The target is a four-helix bundle protein from an unclassified Chloroflexota bacterium: MATAPRNIQERTFEFGVRVIRLVDRLPRTNAGNMIGQQLIRAGTSVGANMQEADAAESKKDFIHKTGIALKEAKESYYWLRLVDATLLPNDAEVKALMQEARELSLSLGAIKSRASKSRLVRRNSVSS

The starting binder is a 116-residue nanobody: QVQLVESGGGLVQPRGSLRLSCAASGFISSFLFVSWYRQAPGKEREMVSTINIRYGTTNYSDSVKGRFTISRDNAKNTVYLHMNSLKPEDTAVYYCNAFNYDTNPWGQGTQVTVSS

Modelled complex:
């Protein structure tokens, strides 16, 4: 069984650090500045929302904050794809961050799903 | 894998009290939340109370506020639900749940019956 990193808090923090450092390397053009601004906001928001989730007062609030982090990881992936296609093609860190954003999306989705599960009270009917 | 065992359920008269226990086979400090849920026959499961293990903050459903208290004893790796002023509407199977980033274990449940 493969082991994942034990601390999602540290993993999302490190993702934010790497995004900040990448954005500092973008070309200082209209596109570089505008895409960089979007990427840094999304990339640092992943960990920020997971910090709030860790301190949540309810499981419902935890699920909500984790869902926001998931959306920010997916948005980060999109901006990184644009960077890879245009601003820094063939950059190894861009490609590594794209892979990490995808893996974070899977991990955050699993955490959110696990928090939502009720094994003993599962029924065929759904209330919304 | 941590296992949870509930105890303390039973038959009680209205306005009576019960204390439910949720004993963990490992450290409860490894979890973010420990919660009590309940399910009455024909009804959907509902959250009763939650404690954030790290901060000690608690949350209660409106139907139990002021009557139920969740607490923990880290030394015994146990979370309690103190139920006071019990009503027939509190009759349900009560489940303990714990959650962290890796696991979401449930106990098997303990029956609470409030007779009239």
């Amino acid at each position: 069984m493969a082991t994942a990193p034990r601390n999602i808090q540290e993993r999302t923090f490190e993702f934010g650090v790497r995004v900040i450092r990448l954005v500092d390397r973008l070309p200082r053009t209209n596109a570089g500045n505008m895409i960089g601004q979007q990427l840094i906001r999304a990339g640092t928001s992943v960990g920020a929302n997971m910090q709030e989730a860790d301190a949540a007062e309810s499981k419902k609030d935890f699920i909500h904050k984790t869902g926001i982090a998931l959306k920010e990881a997916k948005e980060s992936y999109y901006w990184l794809r644009l960077v890879d296609a245009t601003l820094l093609p063939n950059d190894a860190e861009v490609k590594a961050l794209m892979q990490e954003a995808r893996e974070l999306s899977l991990s955050l989705g699993a955490i959110k799903s696990r928090a939502s599960k009720s094994r003993l009270v599962r029924r065929n009917s759904v209330s919304s | 894998q941590v296992q949870l065992v509930e105890s303390g359920g039973g038959l009680v008269q209205p306005r009576g009290s019960l204390r439910l226990s949720c004993a963990a086979s490992g450290f409860i400090s490894s979890f973010l939340f420990v919660s009590w849920y309940r399910q009455a026959p024909g009804k959907e499961r509902e959250m009763v109370s939650t404690i954030n293990i790290r901060y000690g903050t608690t949350n209660y459903s409106d139907s139990v506020k002021g009557r139920f208290t969740i607490s923990r004893d880290n030394a015994k790796n146990t979370v309690y639900l103190h139920m006071n002023s019990l009503k027939p509407e509190d009759t349900a199977v009560y489940y303990c749940n714990a959650f962290n980033y890796d696991t979401n274990p449930w106990g098997q449940g303990t029956q609470v019956t409030v007779s009239s």

The site centers on a target loop, Ala56 to Ser58, and the helices around it. These offer an acidic Asp54, a basic Lys59 and Arg114, and a hydrophobic patch of Ile8, Phe62 and Ile111. The nanobody meets them with all three binding loops, CDR1 to CDR3. Numbering runs sequentially along each chain, not by an antibody scheme.

None of these binders has been made or tested, so every structure and outcome is a prediction. Each mutant is built from, and compared with, the best design so far, called the reference.

## Mutant 1: CDR2

Were the binder to change asparagine 52 to leucine and arginine 54 to asparagine, how would it fare? Likely far worse than the reference.

Asn52 hydrogen-bonds to the backbone of target Ala56, and Arg54 forms a salt bridge with target Asp54. Leucine's side chain cannot hydrogen-bond and asparagine has no charge. Either loss could matter, but the mutant yields no reliable complex to inspect.

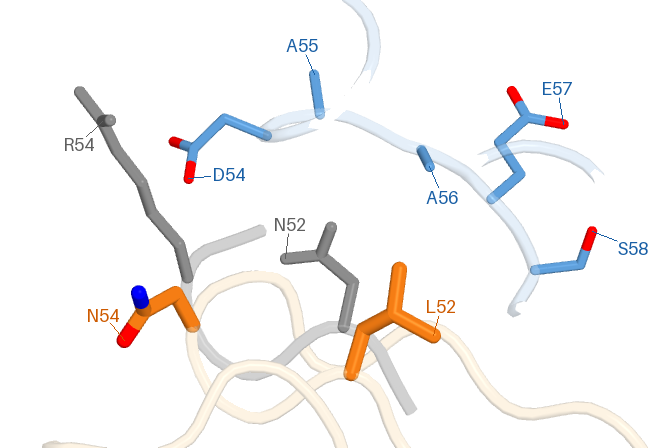
Asparagine 52 to leucine and arginine 54 to asparagine near target Asp54 and Ala56, with old side chains gray, new ones orange and target residues blue. Here and below, any dashes link polar atoms that lie close in one sampled model; the text follows the consensus of the predictions, so the two can differ.

## Mutant 2: CDR2 and CDR3

Does changing asparagine 59 to lysine, asparagine 97 to tyrosine and aspartate 102 to glutamine leave binding unchanged? No, predicted binding goes down.

Position 97 trades a hydrogen bond with target Lys59 for packing against target Leu120. Position 102 loses its backbone hydrogen bond to target Arg114, and the new lysine only grazes target Glu57. The binder shifts, perhaps to fit the larger tyrosine, and its Tyr101 loses a hydrogen bond to target Asp54.

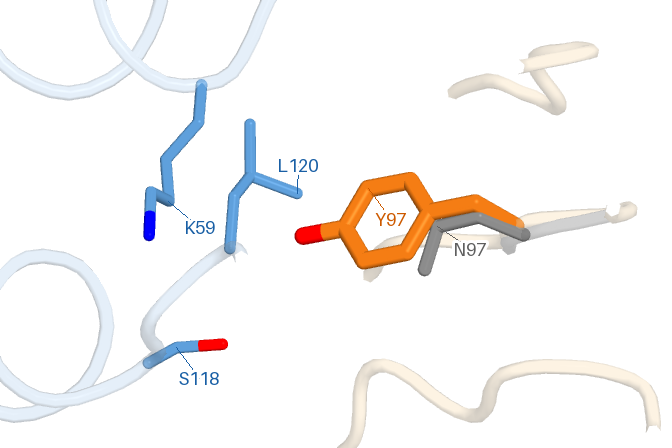
Asparagine 97 to tyrosine near target Lys59 and Leu120, with the old binder laid onto the new pose.

## Mutant 3: CDR1 and CDR3

Before ordering leucine 32 to isoleucine with asparagine 104 to aspartate, should we expect better or worse binding? Better, by prediction, and this becomes the reference.

Asn104 hydrogen-bonds to the target's Lys59 and backbone. Asp104 instead forms a salt bridge with target Arg114 and rests against target Ser118, so an acid plausibly suits this basic area. Ile32 keeps target Phe62 but leaves target Asp54. Neither change can take sole credit.

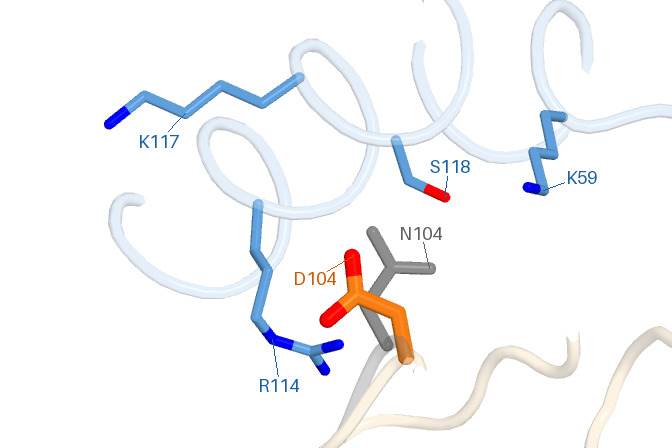
Asparagine 104 to aspartate among target Lys59, Arg114 and Ser118.

## Mutant 4: CDR2 and CDR3

Would arginine 54 to glycine and tyrosine 101 to isoleucine be worth keeping? No, modelled binding declines.

Glycine gives up the salt bridge to target Asp54. Ile101 still touches the target's Ile8 and Ile111, but lacks tyrosine's packing against its Met50 and Phe62 and hydrogen bonds to its Gln9 and Asp54. The smaller side chain may underfill this patch.

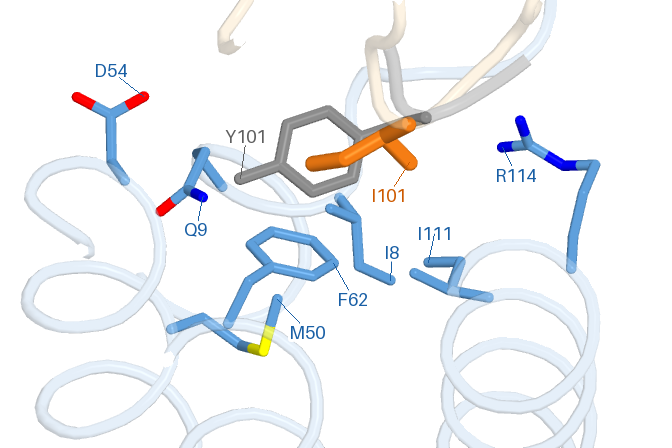
Tyrosine 101 to isoleucine among target Ile8, Met50, Phe62 and Ile111.

## Mutant 5: all three loops

How would a binder with phenylalanine 33 to glutamate, tyrosine 55 to phenylalanine and phenylalanine 99 to serine compare? Likely far worse.

In the reference, Phe33 and Phe99 both lie against target Lys59 and Phe62, while Tyr55 covers target Ala55. No dependable pose emerges for the mutant. Replacing two oily rings with a charge and a small polar group is a plausible cause.

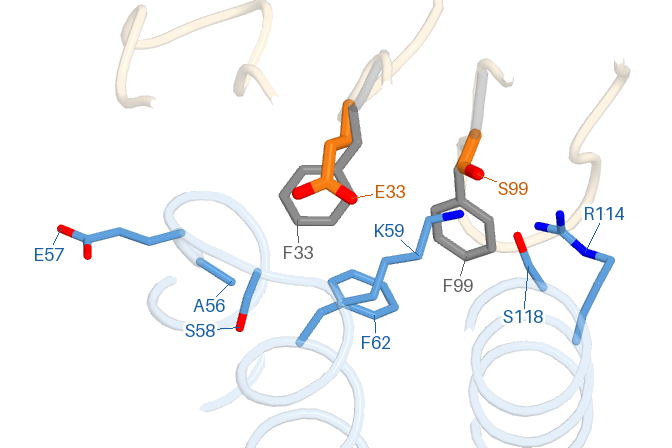
Phenylalanine 33 to glutamate and phenylalanine 99 to serine near target Lys59 and Phe62, laid onto the reference pose.

## Mutant 6: CDR1 and CDR3

Do serine 35 to glutamine and threonine 103 to asparagine leave binding as it is? Yes, it is predicted to be about the same, and the reference stays.

Position 35 only brushes the target near Lys59, before and after. Position 103 bonds to target Arg114 through its backbone, which either residue can supply.

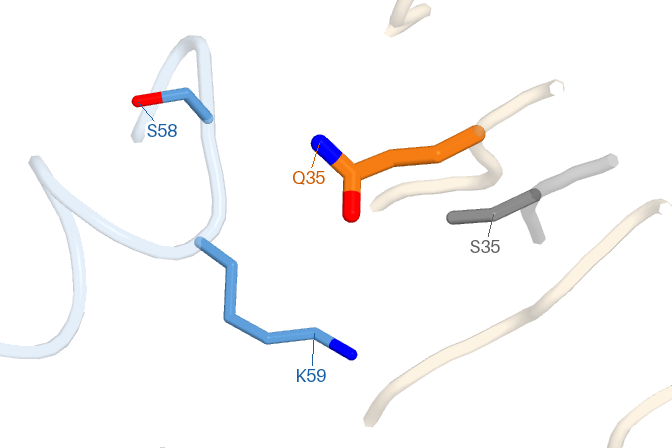
Serine 35 to glutamine beside target Ser58 and Lys59.

## Mutant 7: CDR1 and CDR3

If we ordered phenylalanine 33 to glutamate with aspartate 102 to tyrosine, would it bind better or worse? Worse, with a large predicted drop.

The mutant cannot be placed with confidence. Asp102 hardly reaches target Arg114, whereas Phe33 sits against the target's loop and Phe62. Glutamate 33 now features in two steep losses, suggesting that a charge is costly there, though it never appears alone.

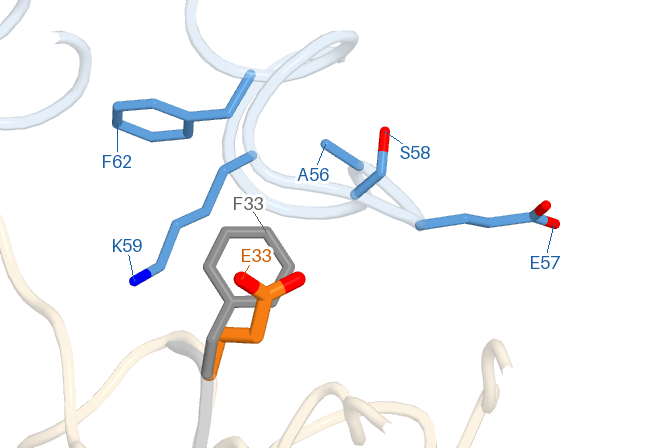
Phenylalanine 33 to glutamate near target Ala56, Ser58 and Phe62, laid onto the reference pose.

## Mutant 8: CDR1 and CDR2

Are phenylalanine 33 to glycine and arginine 54 to glutamate worth adopting? Not especially; computed binding barely changes, so the reference stands.

Both positions lose steady contact, giving up the ring's packing and the salt bridge to target Asp54. New packing may compensate: binder Ile32 reaches target Asp54, and binder Thr50 and Phe99 reach target Ser58. Neither the ring nor the salt bridge appears indispensable.

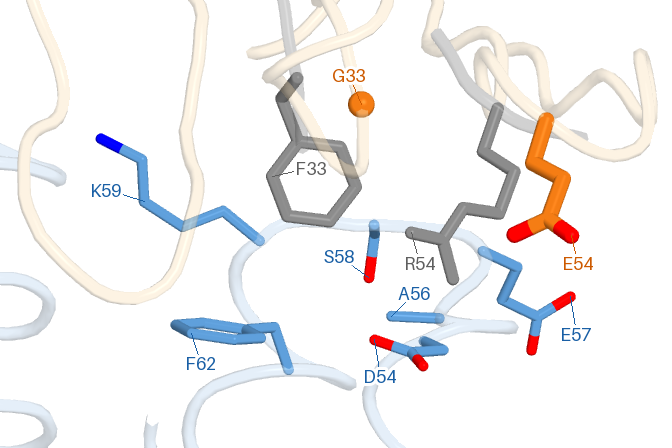
Phenylalanine 33 to glycine and arginine 54 to glutamate near target Asp54, Ser58 and Phe62.

## Mutant 9: CDR1 and CDR3

With phenylalanine 33 to leucine and asparagine 100 to aspartate, how would the binder fare? Likely better, and both changes enter the reference.

Leu33 keeps the target's Ser58 and Lys59 while releasing its Ala56 and Phe62. Binder Ile32 and Asn52 gain packing against target Asp54 and Ala55, respectively. Asp100 retains the backbone hydrogen bond to target Arg114, and its charge may complement that arginine, but the two contributions cannot be separated.

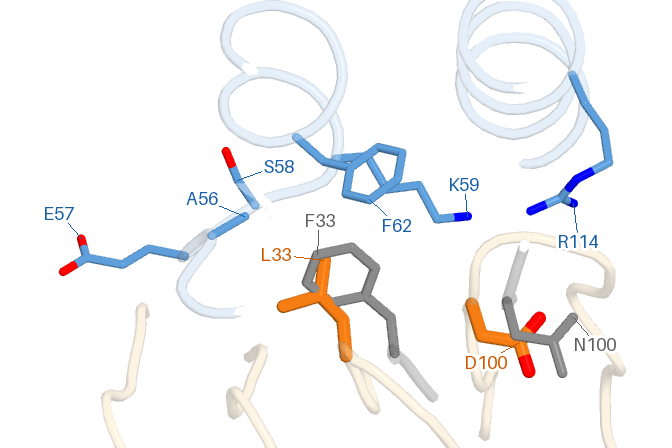
Phenylalanine 33 to leucine and asparagine 100 to aspartate with target Ser58, Lys59 and Arg114.

## Mutant 10: CDR2 and CDR3

Is binding unchanged by threonine 57 to lysine, asparagine 59 to tyrosine and phenylalanine 99 to tyrosine? No, it is predicted to fall sharply.

Binder Thr57 and Asn59 only skim the target loop, while Phe99 nestles among target Lys59, Phe62, Ala115 and Ser118. An added hydroxyl may not fit there, although without a trustworthy pose the other changes remain suspects.

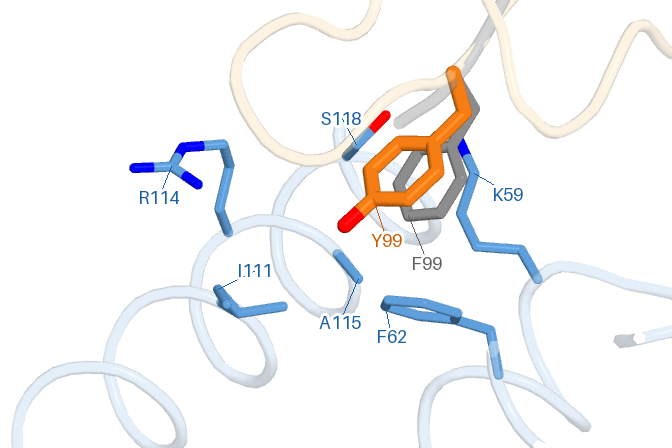
Phenylalanine 99 to tyrosine among target Lys59, Phe62, Ala115 and Ser118.

## Mutant 11: CDR2 and CDR3

Suppose we order tyrosine 55 to arginine, phenylalanine 99 to leucine and tyrosine 101 to tryptophan: is binding better or worse? Better in the prediction, making this the new reference.

Trp101 gives up tyrosine's hydrogen bonds to target Gln9 and Asp54, but keeps its packing partners and adds target Ala53 and Asp54. Leu99 touches only target Phe62, and Arg55 takes over the contact with target Ala55. Elsewhere in the binder, Trp106 gains a hydrogen bond to target Ser118 and Asp104 loses its salt bridge. The broader ring at 101 may outweigh the losses, though its effect is not isolated.

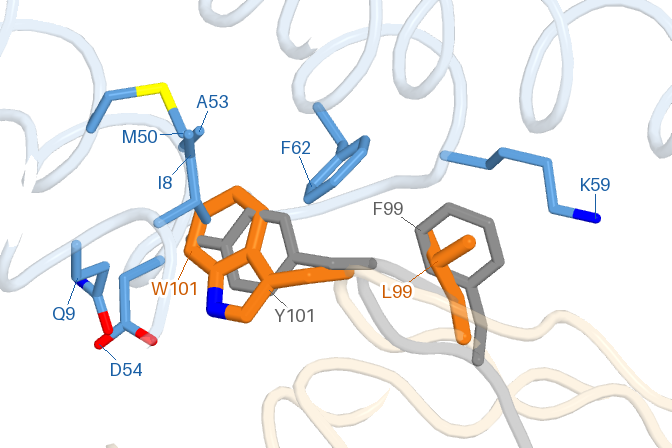
Tyrosine 101 to tryptophan and phenylalanine 99 to leucine with target Ile8, Met50, Ala53 and Phe62.

## Mutant 12: CDR1 and CDR3

Would it pay to adopt isoleucine 32 to tyrosine, leucine 33 to phenylalanine and leucine 99 to valine? No, expected binding declines steeply.

Ile32 and Leu99 both contact target Phe62. Tyrosine might crowd it and valine might fall short, but there is no credible complex to confirm either. Phenylalanine at 33, beside the target loop, is a weaker suspect because earlier references carry it.

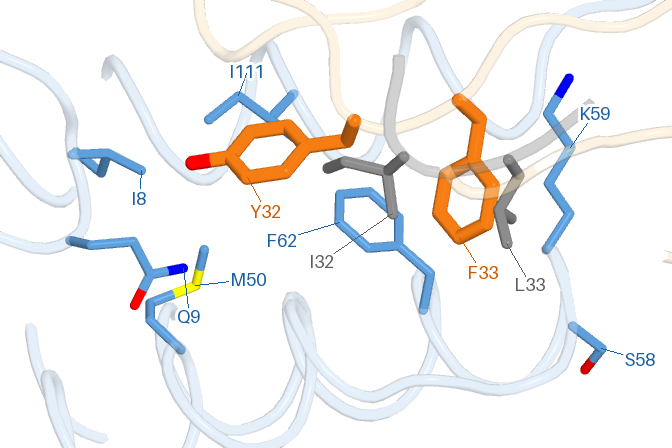
Isoleucine 32 to tyrosine and leucine 33 to phenylalanine near target Gln9, Ser58 and Phe62.

## Mutant 13: CDR1

Where would isoleucine 32 to glutamate and leucine 33 to isoleucine leave the binder? Likely far behind the reference.

The pose is uncertain, but Ile32 normally lies against target Asp54 and Phe62, where glutamate would face a like charge and an oily ring. Isoleucine at 33 also branches closer to the backbone, which could disturb the fit against target Ala56 and Ser58.

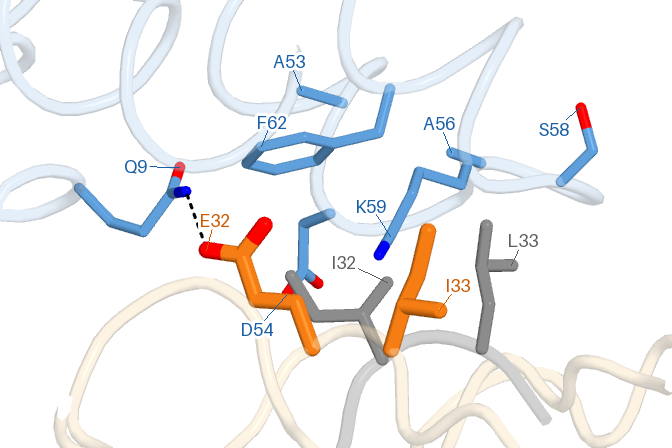
Isoleucine 32 to glutamate and leucine 33 to isoleucine near target Asp54, Ala56 and Phe62.

## Mutant 14: CDR1 and CDR2

Does binding hold steady with isoleucine 32 to tyrosine and arginine 54 to lysine? No, the predicted loss is large.

No convincing pose is found. Lysine keeps the charge that pairs with target Asp54, and mutant 8 tolerates losing that pairing altogether. Suspicion therefore falls on tyrosine, again possibly too bulky for Ile32's place beside target Phe62.

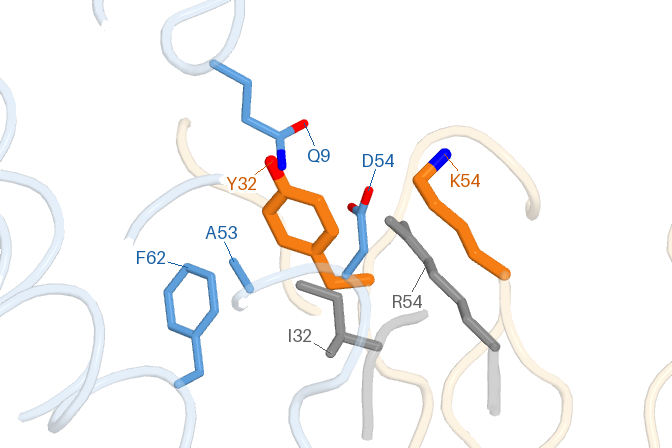
Isoleucine 32 to tyrosine and arginine 54 to lysine beside target Asp54 and Phe62.

## Mutant 15: CDR3

Would an order for leucine 99 to glutamate and aspartate 102 to valine bring a better or worse binder? A much worse one, the prediction says.

Asp102 makes only glancing contact with target Arg114, while Leu99 covers target Phe62. Burying a charge against that ring seems the likelier problem, though the mutant's placement is too uncertain to tell.

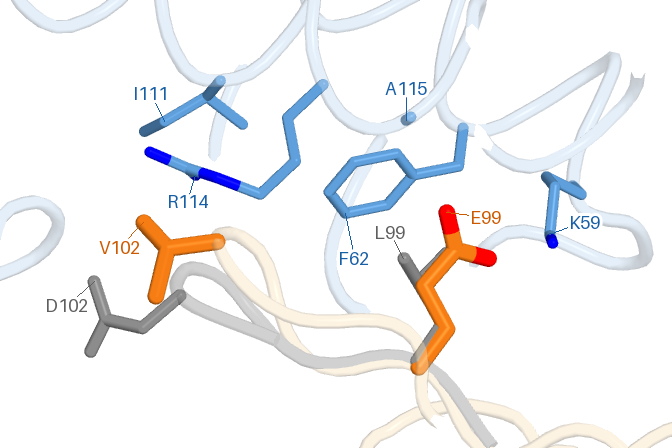
Leucine 99 to glutamate and aspartate 102 to valine near target Phe62 and Arg114, laid onto the reference pose.

## Mutant 16: all three loops

Are leucine 33 to methionine, asparagine 59 to arginine and aspartate 104 to glutamine worth keeping? No, modelled binding is far weaker.

Met33 keeps leucine's contacts, and Arg59 settles against target Glu57. Gln104 bonds to the backbone of target Arg114 but loses aspartate's packing and its hydrogen bond to target Ser118. Binder Asn97 and Trp106 also lose hydrogen bonds, to target Lys59 and Ser118. This frayed polar network may explain part of the drop.

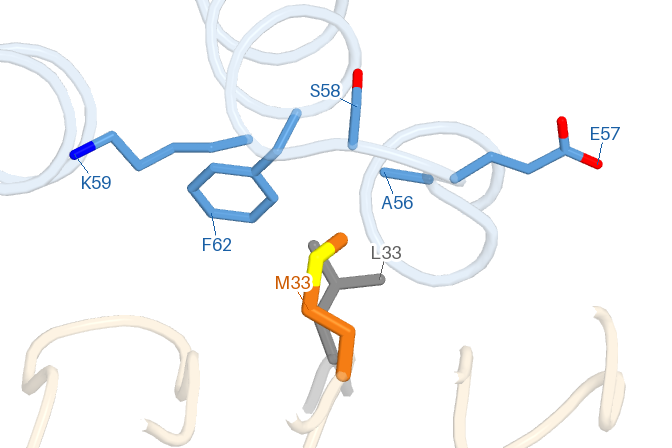
Leucine 33 to methionine beside target Ala56 and Ser58.

## Mutant 17: CDR3

Were the binder to carry tryptophan 101 to leucine and aspartate 104 to glutamate, how would it do? Likely worse than the reference.

Leu101 holds the target's Ile8, Phe62 and Ile111 but no longer reaches its Gln9, Met50, Ala53 or Asp54. The longer Glu104 leaves target Arg114 and Ser118 for a salt bridge with target Lys59, and binder Asn97 and Trp106 again lose hydrogen bonds. The new bridge apparently cannot repay those losses.

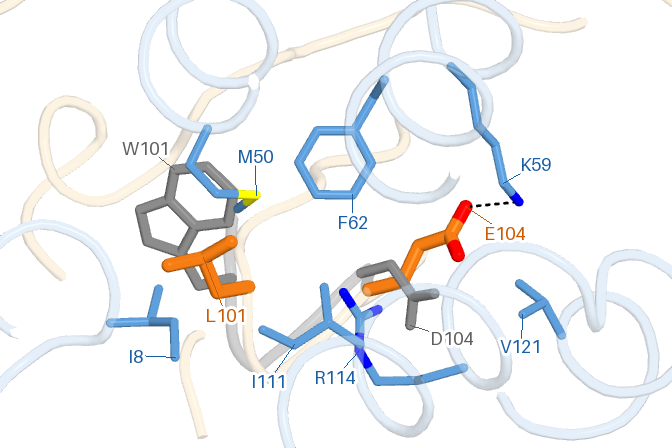
Tryptophan 101 to leucine and aspartate 104 to glutamate with target Met50, Lys59, Phe62 and Arg114.

## What this target wants

The best design is mutant 11, which also inherits the changes of mutants 3 and 9: QVQLVESGGGLVQPRGSLRLSCAASGFISSFILVSWYRQAPGKEREMVSTINIRRGTTNYSDSVKGRFTISRDNAKNTVYLHMNSLKPEDTAVYYCNALDWDTDPWGQGTQVTVSS

It differs from the start by Ile32, Leu33, Arg55, Leu99, Asp100, Trp101 and Asp104. It is predicted to bind far better, with moderate confidence in the modelled interface.

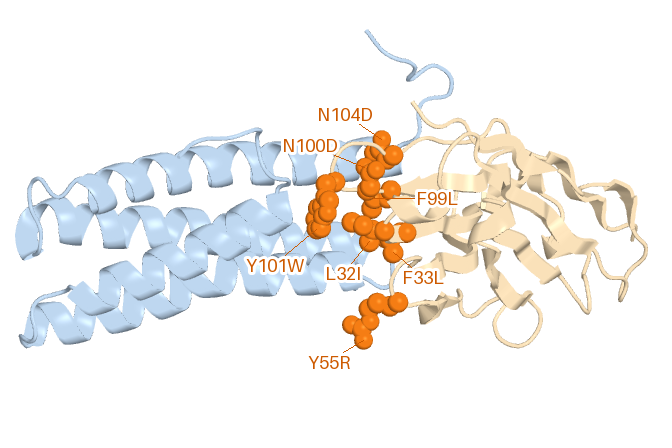
The final complex, with the target pale blue, the binder pale orange and side chains that differ from the start as orange spheres.

Every mutant combines changes, so preferences at single positions are inferences. The predictions favor a large aromatic at binder position 101, spanning the target's patch of Ile8, Met50, Phe62 and Ile111. They favor compact hydrophobic side chains nearby: Ile32 and Leu99 against target Phe62, and Leu33 against the target loop.

Around that core, they favor aspartates at binder positions 100 and 104, near target Arg114. They also favor keeping the hydrogen bonds from binder Asn52 to the target backbone, Asn97 to target Lys59 and Trp106 to target Ser118. The salt bridge from binder Arg54 remains, but seems negotiable.

The predictions disfavor binders with glutamate at 32, 33 or 99, tyrosine at 32 or 99, a smaller aliphatic side chain at 101, or a longer one than aspartate's at 104.